The target is human ENPP4 (UniProt Q9Y6X5): LPPKLLLVSFDGFRADYLKNYEFPHLQNFIKEGVLVEHVKNVFITKTFPNHYSIVTGLYEESHGIVANSMYDAVTKKHFSDSNDKDPFWWNEAVPIWVTNQLQENRSSAAAMWPGTDVPIHDTISSYFMNYNSSVSFEERLNNITMWLNNSNPPVTFATLYWEEPDASGHKYGPEDKENMSRVLKKIDDLIGDLVQRLKMLGLWENLNVIITSDHGMTQCSQDRLINLDSCIDHSYYTLIDLSPVAAILPKINRTEVYNKLKNCSPHMNVYLKEDIPNRFYYQHNDRIQPIILVADEGWTIVLNESSQKLGDHGYDNSLPSMHPFLAAHGPAFHKGYKHSTINIVDIYPMMCHILGLKPHPNNGTFGHTKCLLVDQWCI

The starting binder is a nanobody, numbered sequentially along its chain: QVQLVESGGGLVQPGGSLRLSCVASGFTFSGSDYYAIGWFRQAPGKEREGLSSISGSSEGYESYSDSVKGRFTISRDNAKNTVYLQMNSLKPEDTAVYYCAAGEYIRGSDYWTYDYWGQGTQVTVSS

Every structure and every change in binding described here is computed rather than measured.

## Mutant 1

What do Glu62→Thr in the binder's CDR2 and Gly103→Ser in its CDR3 do?

They are predicted to be neutral. One removes a negative charge and the other restricts a flexible backbone, but neither this mutant nor the starting design can be placed reliably on the target. The starting design remains the template, the sequence on which new edits are made.

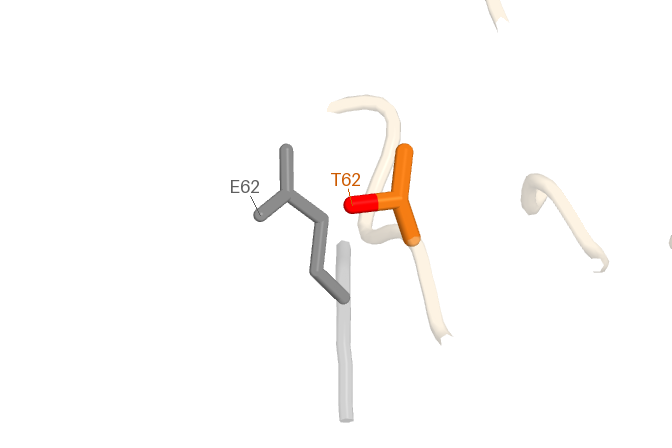
Binder edit Glu62→Thr, with the old side chain gray and the new one orange; target residues, blue in close-ups, are too distant to appear here. Each close-up shows one of several predicted models, with close polar atoms joined by dashes; only those that persist from model to model count as bonds in the text.

## Mutant 2

What happens when Glu62→Thr is paired with Tyr34→Arg in CDR1?

Predicted binding stays just as poor. Exchanging an aromatic ring for a long, positive side chain yields no dependable binding geometry, so both edits are dropped.

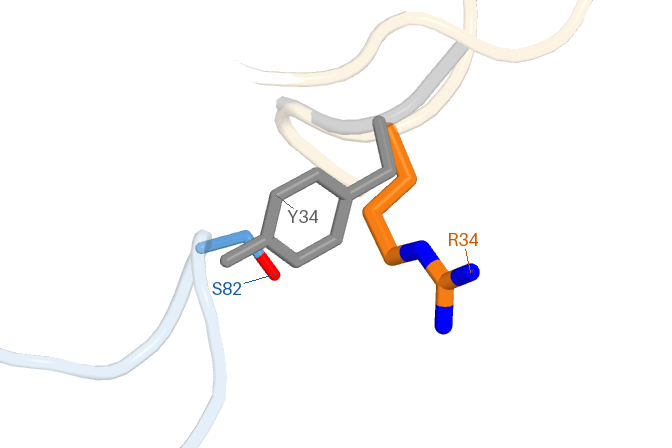
Binder edit Tyr34→Arg near target Ser82, with the old binder laid onto the new pose.

## Mutant 3

How does the binder fare with two CDR2 edits, Ser57→Tyr and Glu62→Thr?

The calculation neither favors nor disfavors them. Tyrosine offers more surface to bury than serine, but the binder's placement is still uncertain, and the template stands.

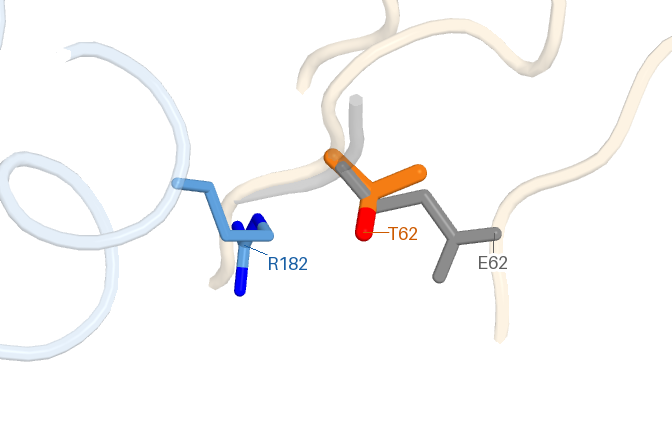
Binder edit Glu62→Thr near target Arg182, with the old binder superimposed on the new pose.

## Mutant 4

What if Ser57→Lys accompanies Glu62→Thr instead?

Predicted affinity is unchanged. Both edits shift CDR2 toward positive charge, which is not enough to define an interface. Neither is kept.

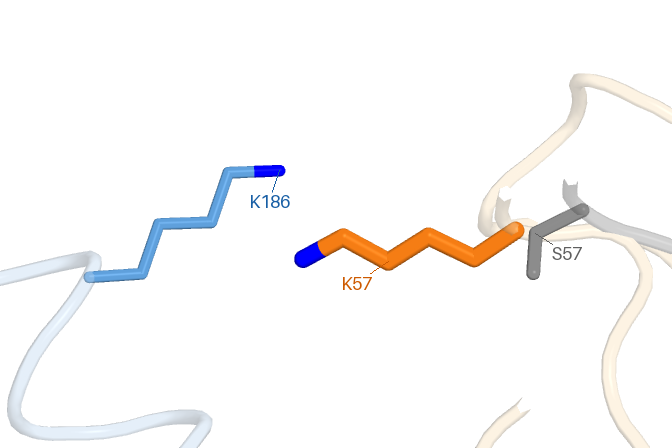
Binder edit Ser57→Lys, with target Lys186.

## Mutant 5

What follows from combining Ser30→Asp and Gly31→Ser in CDR1 with Glu62→Thr?

The combination is predicted to be neutral, and there are still no trustworthy contacts to interpret. Despite the tie, this mutant becomes the template, carrying Asp30, Ser31 and Thr62 forward.

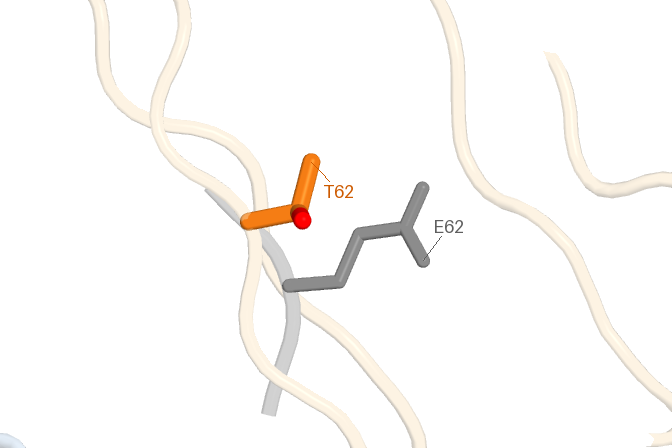
Binder edit Glu62→Thr, with no target residue near enough to draw.

## Mutant 6

How do Asp30→Ser, Ser31→Gly and Ser32→Asp affect the binder?

Predicted binding is no stronger or weaker. The edits restore the original residues at 30 and 31 and move the negative charge along CDR1, without giving the binder a definite site. They are discarded.

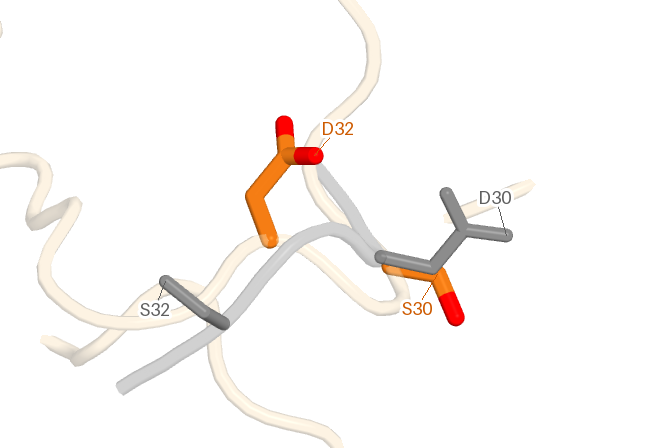
Binder edits Ser32→Asp and Asp30→Ser, with no target residue in range.

## Mutant 7

What if Asp30→Ser and Ser31→Gly come with Tyr111→His in CDR3?

This set is also predicted to be neutral. With a smaller, more polar ring at 111, the arrangement of the complex remains unresolved. The template does not change.

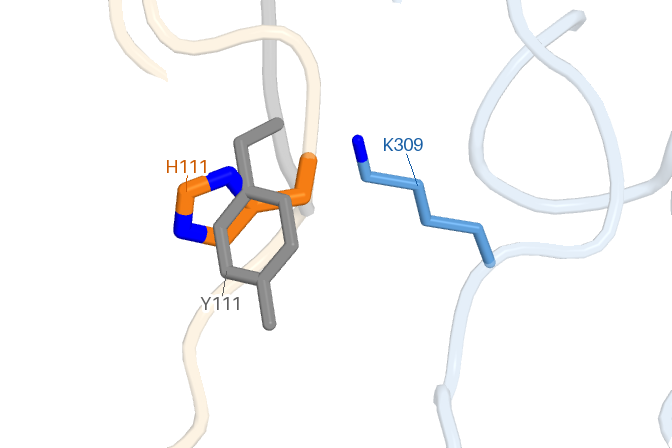
Binder edit Tyr111→His, with target Lys309.

## Mutant 8

What comes of Asp30→Ser and Ser31→Gly together with Ser57→His?

Predicted affinity stays equally low. Like the mutants with tyrosine or lysine at 57, this one has no convincing fit to the target and is set aside.

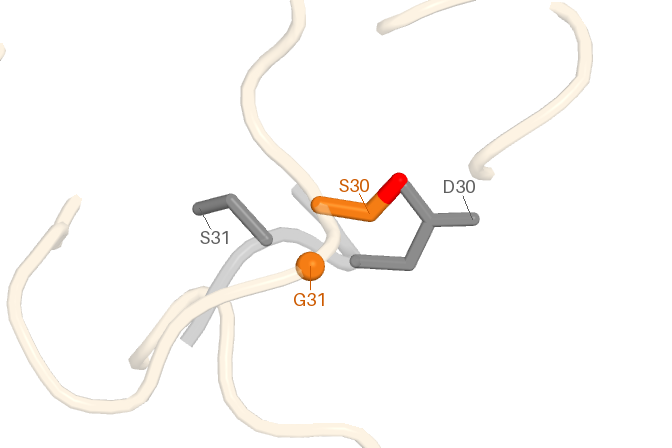
Binder edits Asp30→Ser and Ser31→Gly, with no target residue close enough to show.

## Mutant 9

What is the effect of changing two CDR3 rings, Tyr105→Phe and Tyr111→His?

The calculation is indifferent to the pair. Both phenolic hydroxyls are lost, but without a reliable complex the tie says little about whether either matters. The template keeps its tyrosines.

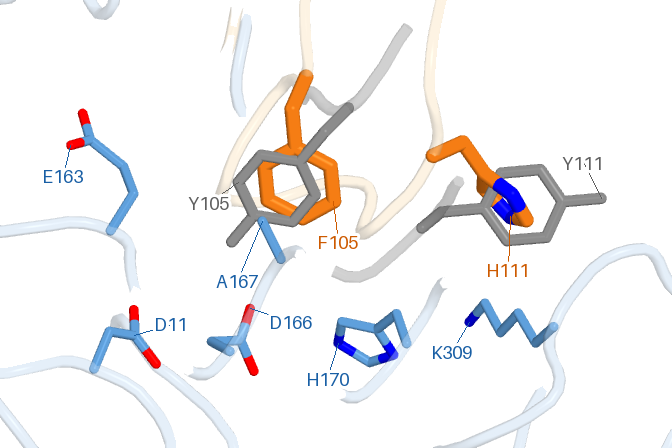
Binder edits Tyr105→Phe and Tyr111→His, with target residues including Asp166, Ala167, His170 and Lys309.

## Mutant 10

How do Tyr34→Phe, Ser53→Asp, Ser57→Arg and Tyr111→Glu, spread over all three CDRs, act together?

Predicted affinity rises sharply, and the mutant becomes the template. The old residues had no reliable contacts, whereas the new ones belong to a well-defined complex.

In CDR1, Phe34 rests against target Ser133, Trp162, Glu163, Glu164 and Ala167, a patch whose aromatic and aliphatic carbons can accommodate a nonpolar ring. In CDR2, Asp53 forms a salt bridge with target Lys171, which uncharged serine could not do, and Arg57 hydrogen-bonds to the backbone of target Ser134. In CDR3, Glu111 only grazes target Lys309, although their charges are complementary.

Ring packing and charge pairing plausibly cooperate to seat the binder, but the edits arrive together and none can be credited alone.

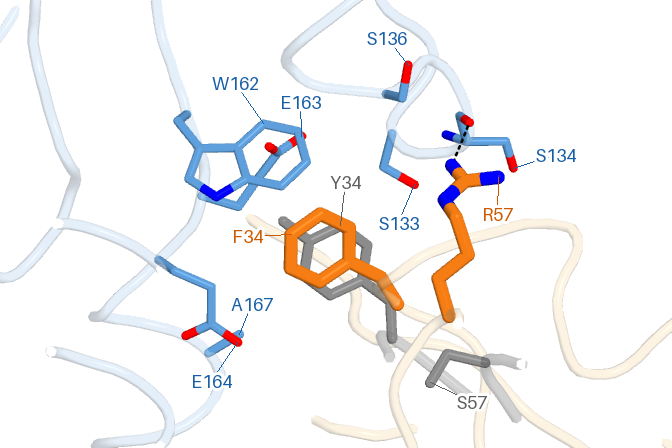
Binder edits Tyr34→Phe and Ser57→Arg, with target residues including Ser133, Ser134, Trp162, Glu163, Glu164 and Ala167.

## Mutant 11

What happens when CDR2 receives Arg57→Ser, Tyr61→Phe and Thr62→Ile?

Predicted binding is probably weaker, and the template is retained. The short Ser57 loses arginine's hydrogen bond to the target Ser134 backbone and merely brushes target Lys186. Phe61 lies against target Tyr172, Arg182 and Val183 as tyrosine did, adding a backbone hydrogen bond to Tyr172. Where Thr62 skimmed target Tyr172, Asn179 and Arg182, Ile62 makes a backbone hydrogen bond to Asn179.

Elsewhere, binder Ser55 and Gly60 gain hydrogen bonds to target Tyr172 and Arg182, respectively, and binder Glu111 settles against target Lys309. Binder Ile106 comes away from target Asp81. The losses at 57 and 106 may outweigh the gains, but such mixed changes do not establish a cause.

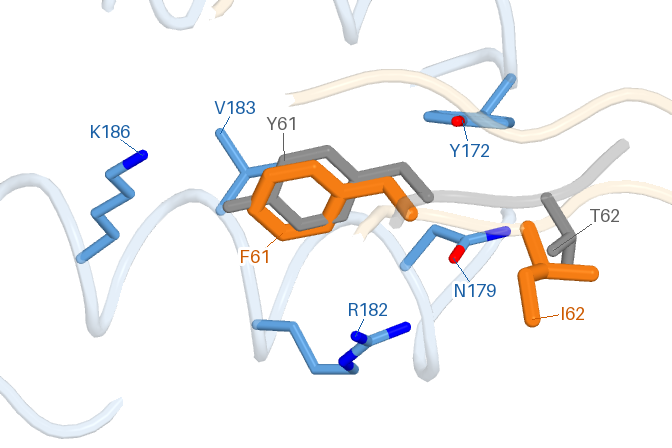
Binder edits Tyr61→Phe and Thr62→Ile, with target Tyr172, Asn179, Arg182, Val183 and Lys186.

## Mutant 12

What do Ser31→Gly in CDR1 and Ser55→Tyr in CDR2 do?

They are predicted to strengthen binding, and both enter the template. Ser55 only just reached target Lys171 and Tyr172. The longer Tyr55 lies against Lys171 and hydrogen-bonds to target Glu164. Tyrosine suits such a spot because its ring can cover lysine's hydrocarbon stem while its hydroxyl donates to a carboxylate.

Binder position 31 has only glancing contact with target Ser134 before and after, and binder Asp110 loses a hydrogen bond to target His170. Tyr55 is therefore the likelier source of the gain, though it is not tested alone.

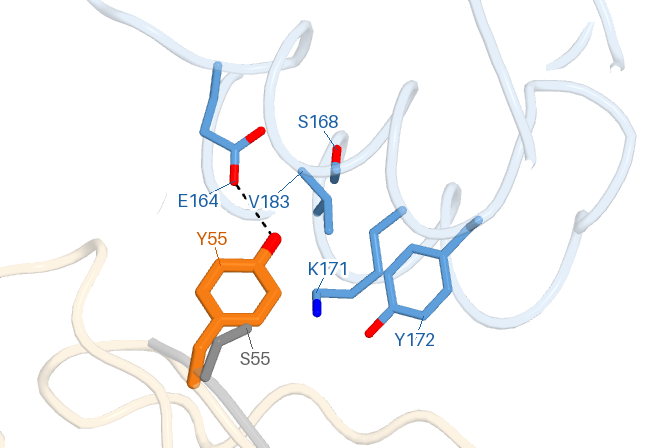
Binder edit Ser55→Tyr, with target Glu164, Ser168, Lys171, Tyr172 and Val183.

## Mutant 13

What does Ser32→Thr, which adds one methyl group to CDR1, do by itself?

It is predicted to be deleterious, so Ser32 stays. Both side chains sit against target Ser134. Farther away, binder Tyr55 and Arg57 gain contact with target Tyr172 and Ser136, respectively, and binder Ser109 gains a backbone hydrogen bond to target Lys309. Binder Arg107 loses its contact with target Thr47.

The contacts do not clearly explain the result. One possibility is that threonine's branched side chain alters the loop's preferred shape and shifts the whole binder.

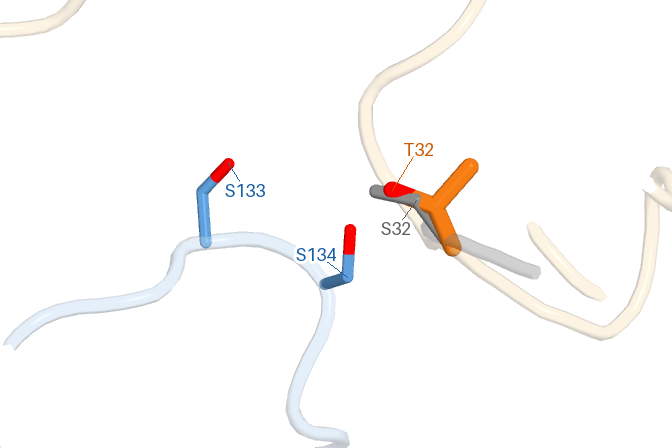
Binder edit Ser32→Thr, with target Ser133 and Ser134.

## Mutant 14

How does the binder respond to Tyr55→Ser in CDR2 with Tyr105→Thr and Trp112→Glu in CDR3?

Predicted affinity falls steeply, and the edits are rejected. The binder no longer has a dependable position on the target.

In the template, Tyr55 bridges target Glu164 and Lys171. Binder Tyr105 hydrogen-bonds to target Asp166 and leans on Ala167 and His170 of the same helix. Binder Trp112 covers target Ala167 and Lys171 and hydrogen-bonds to the Ala167 backbone. Each aromatic residue thus supplies both a broad surface and a polar group, a combination the smaller replacements are unlikely to match.

Mutant 10 forms a well-defined complex with Ser55, which suggests that the CDR3 edits cause much of the collapse, though their effects cannot be separated.

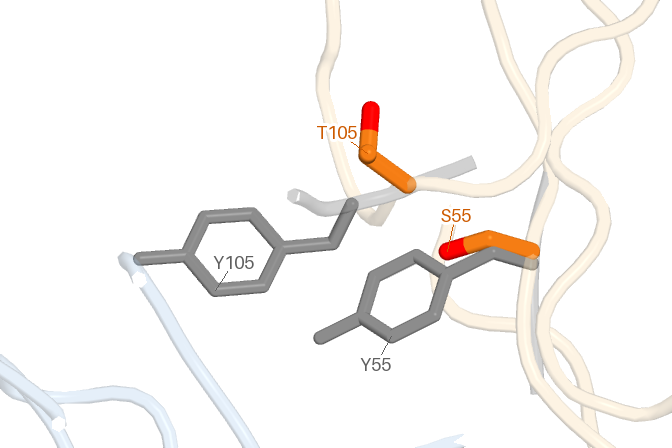
Binder edits Tyr55→Ser and Tyr105→Thr, with the old binder laid onto the new pose and no target residue near enough to draw.

## What the target wants

The best design overall is mutant 12: QVQLVESGGGLVQPGGSLRLSCVASGFTFDGSDFYAIGWFRQAPGKEREGLSDIYGRSEGYTSYSDSVKGRFTISRDNAKNTVYLQMNSLKPEDTAVYYCAAGEYIRGSDEWTYDYWGQGTQVTVSS

It differs from the start by Ser30→Asp, Tyr34→Phe, Ser53→Asp, Ser55→Tyr, Ser57→Arg, Glu62→Thr and Tyr111→Glu. Its predicted binding is far stronger, and its interface is modelled with confidence.

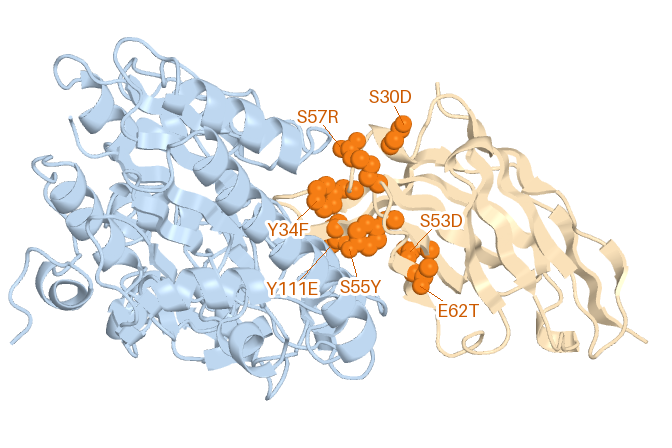
The whole final complex, with the target pale blue, the binder pale orange and side chains that differ from the start as orange spheres.

The predictions favor aromatic side chains around the target stretch from Trp162 to Lys171: phenylalanine at binder position 34, and rings that also form hydrogen bonds at 55, 105 and 112. The favored design pairs binder Asp53, Glu59 and Asp110 with target Lys171, Lys186 and Lys46, respectively, although Asp110 also lies near the like charges of target Asp166 and Asp312.

Long hydrogen-bond donors reach the target backbone, binder Arg57 at Ser134 and binder Arg107 at Met112. Arg107 also nestles among target Thr47, Phe48, Tyr131 and Tyr161. Positions 59, 107 and 110 are never edited, so their roles rest on the modelled structure alone.

The predictions disfavor threonine in place of serine at 32, and strongly disfavor replacing the rings at 55, 105 and 112 together with smaller polar or acidic residues. Shortening Arg57 while making 61 and 62 more hydrophobic is probably also best avoided, even though new hydrogen bonds appear.